# A nanobody against a Stachybotrys A/B barrel protein

A methionine on a loop just beyond a helix is the landmark of this site on the stress-response A/B barrel domain-containing protein from Stachybotrys. The starting nanobody lies against it and spreads across the neighbouring helical surface.

Target sequence: MAVIHIVLFKFKAAVSQSHKSTFMSQLKALRMLPCVLDNLLFVGGPSITTPIEKSQGYEISLVSFHPDADALAAVTSTYLWPYKEDVVRFDFEVPEDDEEVLRGLARLWVKDTNA

Starting nanobody: QVKLEESGGGLVQAGGSLRLSCAASGRTDSIVLVGWFRQTPGKERELVAAIFSDNGITHYADSVKGRFTISRDNAKSTVYLQMNSLKPEDTAVYYCAAFLSDTDRYYWGPGTQVTVSS

The predicted pose of the binder on its target:
């Protein structure tokens, strides 16, 4: 059963924008790992939520897709070092009746350019 | 600039062993991850093994777990792939790749051929 992994990161005020950018790059490096389903790993931020207070100070997000729970555990062990002062994590199994939706998403992310 | 050079490929009998090396030169302090990929004609490159620079954590494709070991020598800026119990199905061009934090891109070596005969 495929698993969706969602993490929100909050940083102390002293953490520089350069450190945050480096952390985003380190998360992006995970994308090609075999524990990530079809390279489906997204790193995003800043929040565009309106009003911004609803984001509760979280600035960077990771959303990734994994073949199963063991694959998820493998990826989460990889980013243990970081400047994560506070995180919210939410992981769930993709319901059987949503598997076709997931396959459709994967097709949207397949390269459709000459590069 | 980062430059990657693979070595150690060649012809080996099934059940044999080979050790690939990936030497990195140039700007190496931005390397986040080094991986070995392989490609057979007509197929997409697949990741075989990867190692993270900061913490040394490794990842393997299921098809090579228990047979292949990725390791690094930071003093030489070199990453190794020890391939044991080789099978004909392991025949491929093996590529070293590095992900750099300053560009958010993978950089690739030219590849080395590994051929496993029965």
């Amino acid at each position: 059963m495929a698993v969706i992994h969602i993490v929100l990161f909050k940083f102390k005020a002293a953490v520089s924008q350069s450190h945050k950018s480096t952390f985003m790059s380190q998360l992006k490096a995970l994308r090609m790992l075999p524990c990530v389903l079809d390279n489906l790993l997204f790193v995003g931020g800043p929040s565009i939520t309106t009003p911004i207070e609803k984001s509760q100070g979280y600035e960077i997000s990771l959303v990734s897709f994994h073949p199963d729970a063991d694959a998820l555990a493998a990826v989460t062990s990889t980013y243990l070092w970081p400047y994560k002062e506070d995180v919210v994590r939410f992981d769930f199994e993709v319901p059987e009746d949503d598997e076709e939706v997931l396959r459709g998403l994967a097709r949207l992310w397949v390269k459709d350019t000459n590069a | 600039q980062v430059k990657l050079e693979e070595s150690g490929g060649g012809l080996v009998q099934a059940g044999g062993s080979l050790r690939l090396s990936c030497a990195a030169s140039g700007r190496t302090d931005s390397i986040v991850l080094v991986g070995w990929f392989r490609q057979t004609p007509g197929k997409e490159r697949e990741l075989v093994a990867a190692i993270f620079s900061d913490n040394g954590i490794t990842h393997y494709a299921d098809s090579v777990k228990g047979r292949f070991t990725i390791s690094r020598d930071n003093a030489k800026s070199t990453v190794y792939l020890q391939m044991n119990s080789l099978k004909p199905e392991d025949t491929a061009v093996y590529y070293c790749a590095a992900f750099l934090s300053d560009t958010d891109r993978y950089y690739w070596g030219p590849g080395t051929q590994v051929t496993v005969s029965s």

Nothing here is measured in a laboratory: the structures are computed, and each effect is judged from the predicted interface. Each candidate alters the best design so far, called the incumbent, and is compared with it. Numbering runs sequentially along each chain and follows no antibody scheme.

## Y106F

The binder's Tyr106, in CDR3, rests against target Met32 and hydrogen-bonds to the backbone of target Ala29. Phenylalanine keeps the ring and removes the hydroxyl.

Predicted binding after Y106F is worse than that of the incumbent. The candidate has no reliable pose, so the missing hydrogen bond is only a plausible cause. Tyr106 stays.

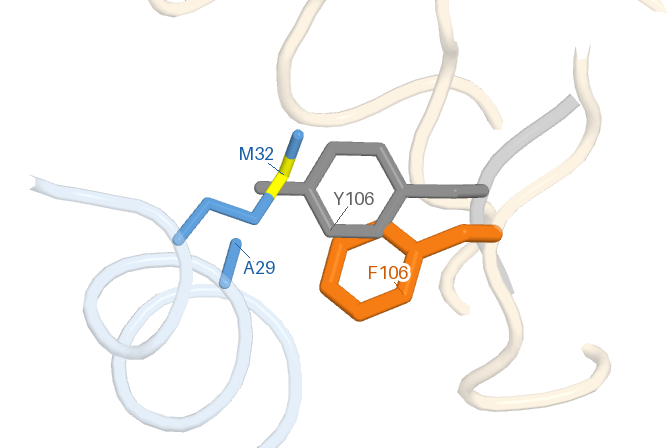
Y106F beside target Ala29 and Met32, with the old side chain gray, the new one orange and the target's residues blue. The close-ups each come from a single predicted structure, whose polar contacts are dashed; the description keeps to bonds found in a majority of the models.

## L33D

In CDR1, the binder's Leu33 lies against target Ala29. Aspartate puts a carboxylate in place of its branched hydrocarbon tip.

The binder bearing L33D is expected to engage the target far less tightly than the incumbent does, and is set aside. Its placement is uncertain, but a charge facing alanine's methyl group would probably shed water without gaining a partner.

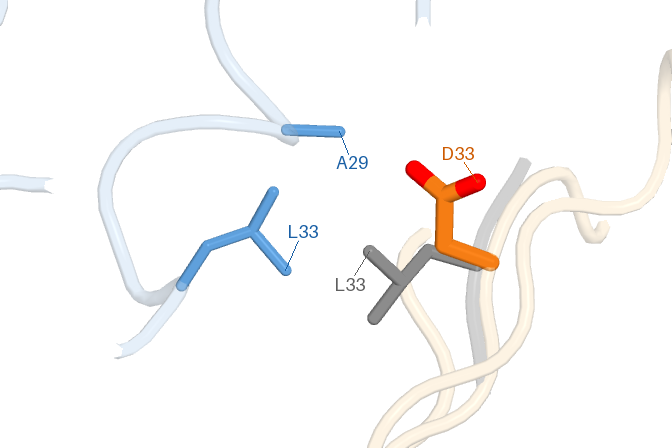
L33D laid onto the earlier design's pose, near target Ala29 and Leu33.

## F52V

The binder's Phe52, in CDR2, spans target Leu30, Leu33 and Thr78. Valine is also nonpolar but much shorter.

The F52V substitution compromises predicted affinity, and Phe52 is retained. No dependable pose emerges. Valine likely lacks the reach to bridge these separate stretches of the target.

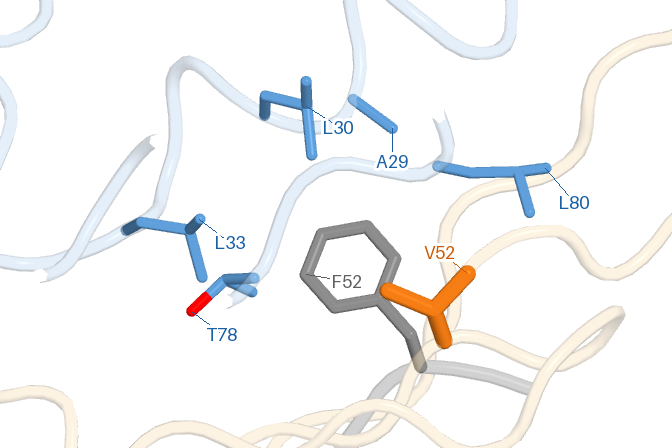
F52V among target Ala29, Leu30, Leu33, Thr78 and Leu80.

## S101G

Ser101 in the binder's CDR3 hydrogen-bonds through its backbone to target Ser25. Glycine removes the side chain.

S101G is probably indistinguishable from the incumbent in modelled binding, and is not adopted. Gly101 only grazes Ser25, which suggests that the serine side chain contributes little.

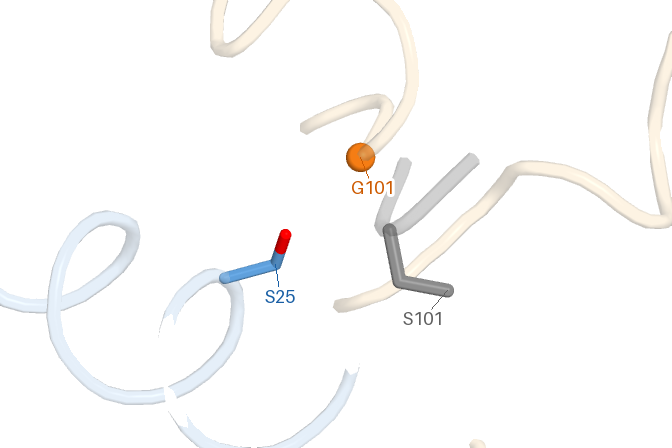
S101G next to target Ser25.

## F99W

The binder's Phe99, in CDR3, covers Ser25, Lys28 and Ala29 on the target helix. Tryptophan offers a larger, fused ring system.

The affinity prediction for F99W is a decline from the incumbent, so Phe99 remains. The new contacts cannot be assigned with confidence, though the indole may be too bulky for this position.

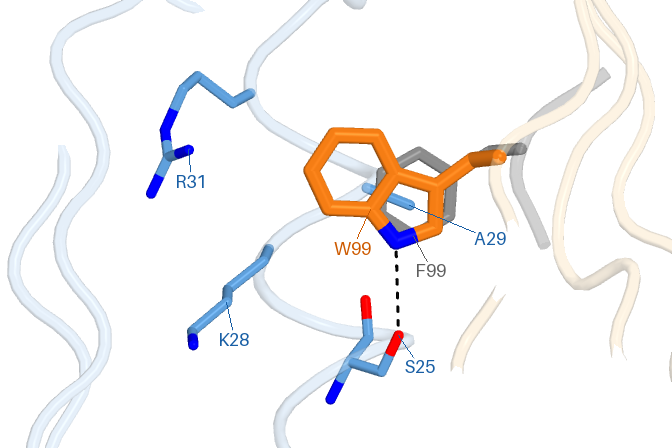
F99W with target Ser25, Lys28, Ala29 and Arg31.

## D54I

Asp54 in the binder's CDR2 hydrogen-bonds to target Gln26. Isoleucine replaces it with an uncharged, branched side chain.

Computed binding after D54I is on par with that of the incumbent, which keeps its place. Ile54 leans on Gln26, while binder Phe52 loses contact with target Leu33. The new packing may roughly offset what is given up.

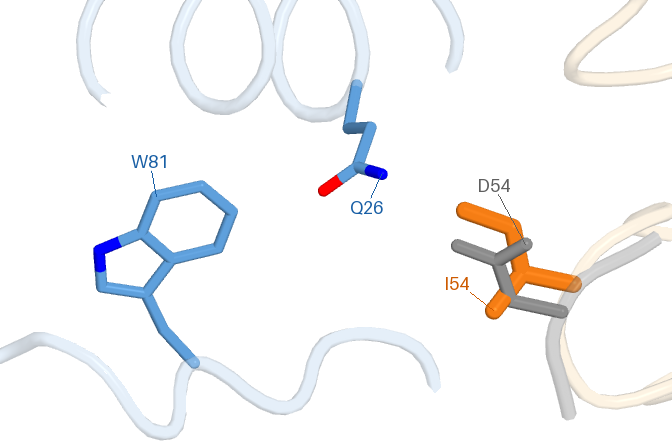
D54I near target Gln26 and Trp81.

## V32I

The binder's Val32, in CDR1, touches target Gln26. Isoleucine lengthens one of its branches by a carbon.

The binder bearing V32I is predicted to engage the target more tightly than the incumbent does. Ile32 reaches target Ser25 as well as Gln26, probably filling spare room along the helix. This candidate becomes the incumbent.

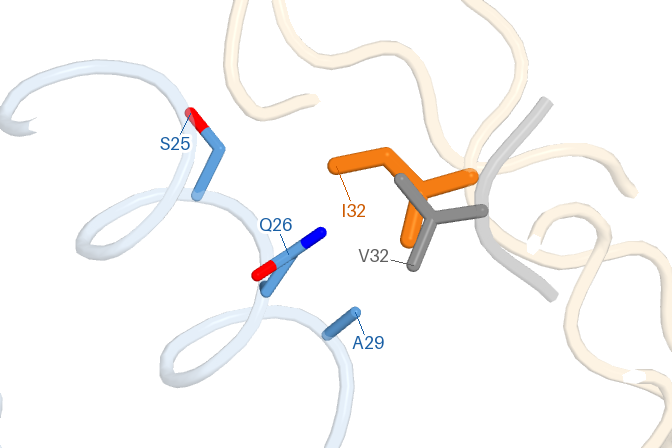
V32I against target Ser25, Gln26 and Ala29.

## F99M

In the incumbent, binder Phe99 sits on target Lys28 and Ala29. Methionine exchanges the ring for a flexible nonpolar chain.

The F99M substitution severely compromises predicted affinity and is discarded. With no trustworthy pose, the reason is an inference: hydrophobicity alone seems unable to replace a flat, rigid ring.

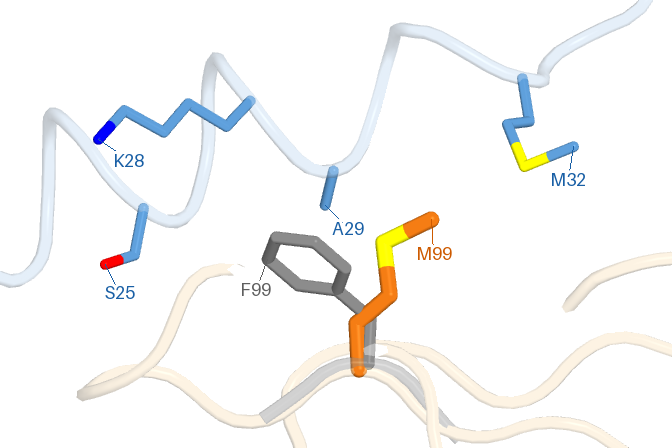
F99M laid onto the earlier design's pose, with target Ser25, Lys28, Ala29 and Met32.

## D54W

Binder Asp54 still hydrogen-bonds to target Gln26. Tryptophan brings a broad aromatic surface to this CDR2 position.

By prediction, D54W probably binds more tightly than the incumbent. Trp54 lies against Gln26, and binder Ile32 and Phe52 both gain contact with target Ala29. An indole can cover more of a glutamine than isoleucine can, and it may also help the neighbouring residues settle onto the helix. The incumbent is now V32I+D54W.

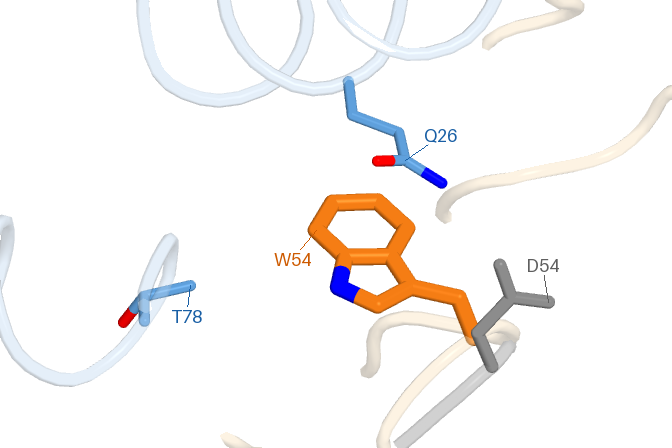
D54W with target Gln26 and Thr78.

## S101T

Binder Ser101 retains its backbone hydrogen bond to target Ser25. Threonine keeps the hydroxyl and adds a methyl group.

The affinity prediction for S101T shows essentially no departure from the incumbent, so serine stays. Thr101 preserves the backbone bond and adds a side-chain bond to Ser25, which binder Asp104 now also presses against. The added bond may merely replace one with water.

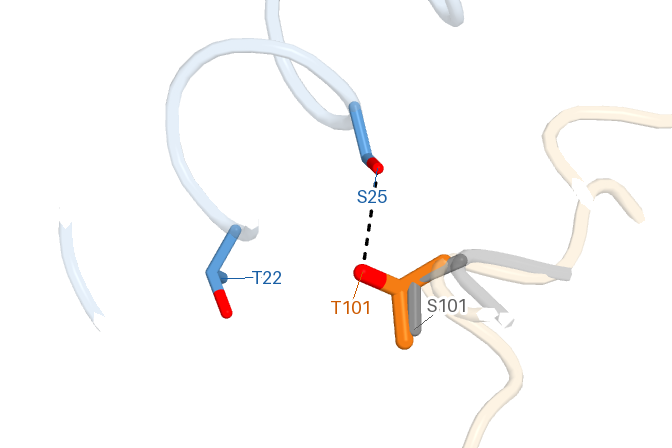
S101T beside target Thr22 and Ser25.

## Y106R

At this stage, the contact made by binder Tyr106 is with target Met32. Arginine replaces the ring with a long, positively charged side chain.

Predicted binding after Y106R is far worse than that of the incumbent, and the candidate is dropped. It cannot be placed reliably. Arginine is probably a poor partner for the methionine, although the earlier phenylalanine result suggests that tyrosine's hydroxyl matters along with its ring.

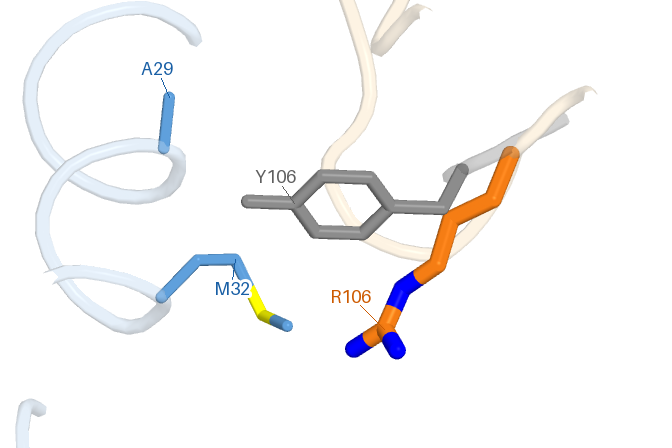
Y106R near target Ala29 and Met32.

## L33M

The binder's Leu33 contacts target Ala29. Methionine is similarly nonpolar, but unbranched and more flexible.

The binder bearing L33M is expected to engage the target more tightly than the incumbent does. Met33 only brushes Ala29, so the contacts do not explain the gain. The incumbent becomes V32I+L33M+D54W.

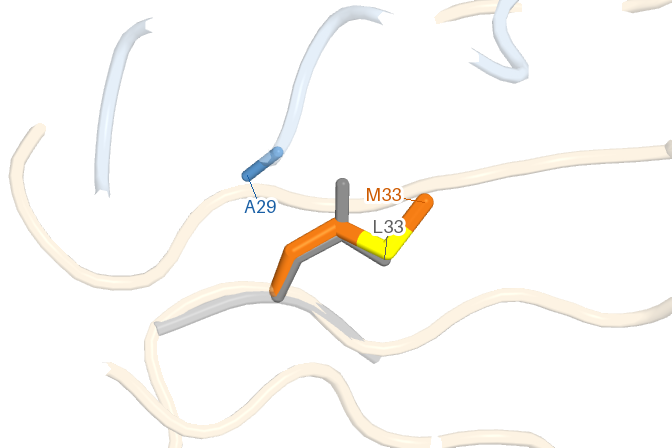
L33M next to target Ala29.

## H59Y

His59 in the binder's CDR2 touches target Leu33 and Ala74 and hydrogen-bonds to target Thr78. Tyrosine is a longer aromatic residue with its polar group farther out.

The H59Y substitution compromises predicted affinity, and His59 is kept. Tyr59 lies against target Leu33, Pro34 and Cys35, leaving Ala74 and Thr78. Binder Leu47 gains contact with target Leu33, while binder Phe52 loses target Ala29. More packing on the loop apparently fails to repay the losses on the helices.

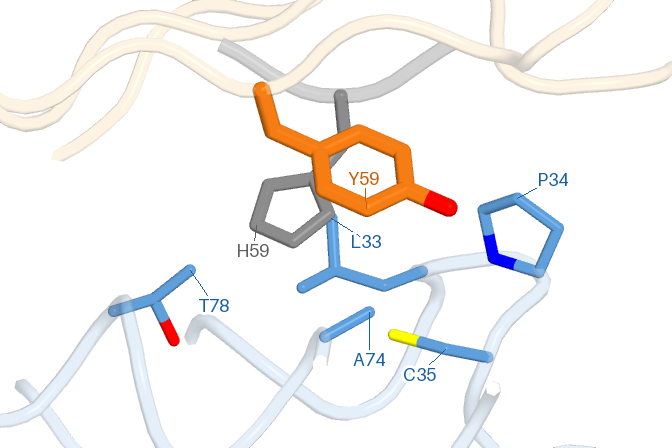
H59Y among target Leu33, Pro34, Cys35, Ala74 and Thr78.

## F99V

Binder Phe99 continues to cover target Lys28 and Ala29. Valine presents a short, branched side chain in its place.

In modelled binding, F99V is probably far looser than the incumbent, and it is rejected. Its pose is unresolved. Since larger, more flexible and smaller replacements all fare worse, the fit seems to depend on phenylalanine's particular size and shape.

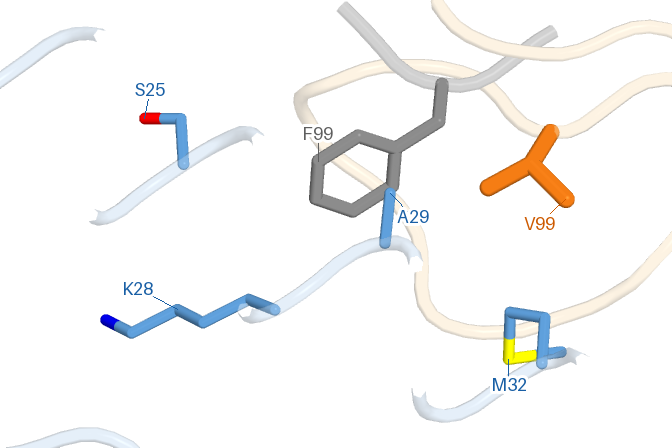
F99V with target Ser25, Lys28, Ala29 and Met32.

## W54I

Binder Trp54 rests on target Gln26. Isoleucine returns to this position, now in a binder carrying Ile32 and Met33.

The affinity prediction for W54I is a steep decline from the incumbent, so Trp54 stays. Ile54 still touches Gln26, and the identity of the partner therefore does not explain the drop. The indole's greater area is a likely factor, consistent with isoleucine only matching aspartate earlier.

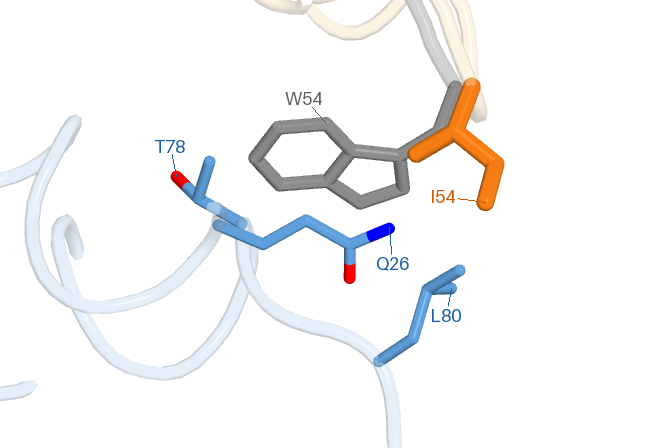
W54I near target Gln26, Thr78 and Leu80.

## D104W

Asp104 in the binder's CDR3 hydrogen-bonds to target Ser25 and lies against target Lys28, forming a salt bridge with it. Tryptophan removes the charge and adds bulk.

Computed binding after D104W is far worse than that of the incumbent, and Asp104 is retained. No convincing pose is found. Lost polar partners, crowding or both could be responsible.

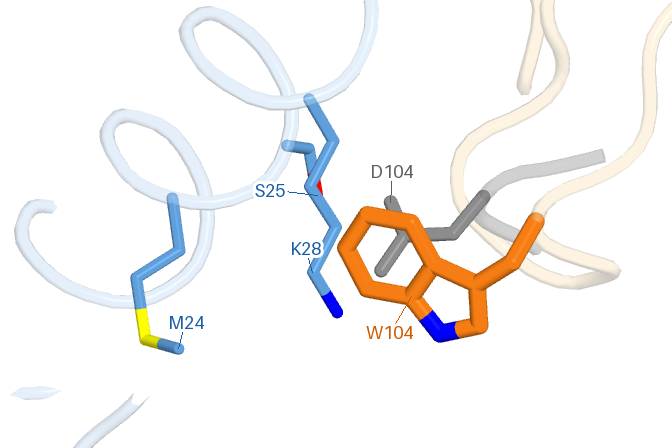
D104W beside target Met24, Ser25 and Lys28.

## V32I+L33M+D54W

The best design overall carries V32I+L33M+D54W. Its predicted binding is far better than that of the starting nanobody, though confidence in the modelled interface is moderate.

Final nanobody: QVKLEESGGGLVQAGGSLRLSCAASGRTDSIIMVGWFRQTPGKERELVAAIFSWNGITHYADSVKGRFTISRDNAKSTVYLQMNSLKPEDTAVYYCAAFLSDTDRYYWGPGTQVTVSS

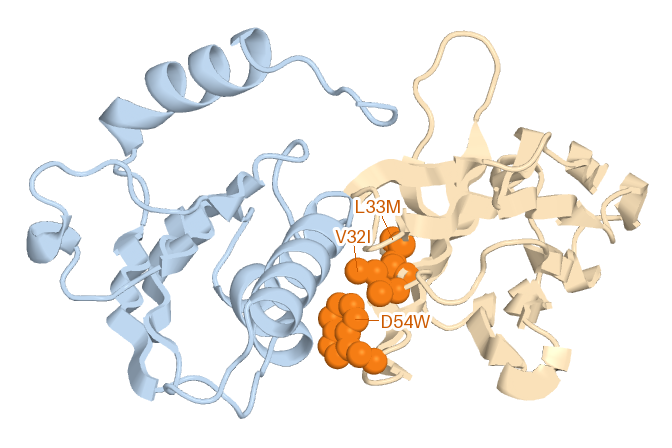
The whole final complex, with the target pale blue, the binder pale orange and the V32I+L33M+D54W side chains as orange spheres.

## What this target wants from a binder

The predictions favor closely fitted nonpolar side chains along the target helix from Ser25 to Leu30. On the binder, that means isoleucine at 32, a broad tryptophan at 54 over target Gln26, and phenylalanines at 52 and 99. Methionine is preferred to leucine at binder position 33, for reasons the contacts leave open.

They also favor keeping binder Asp104 paired with target Lys28, binder His59 bonded to target Thr78, and binder Tyr106 against target Met32. The binder's framework residues Phe37 and Leu47 meet the methionine's loop, and its Asn55 and Ile57 meet target Thr78, but their importance is untested. Binder position 101 accepts glycine, serine or threonine about equally.

The substitutions to avoid, by these predictions, are aspartate at binder position 33, valine at 52, tyrosine at 59 and tryptophan at 104, along with any of the tested replacements for Trp54, Phe99 or Tyr106. Extra bulk is favored near target Gln26, but not where it displaces an existing polar pairing or enlarges the ring at binder position 99.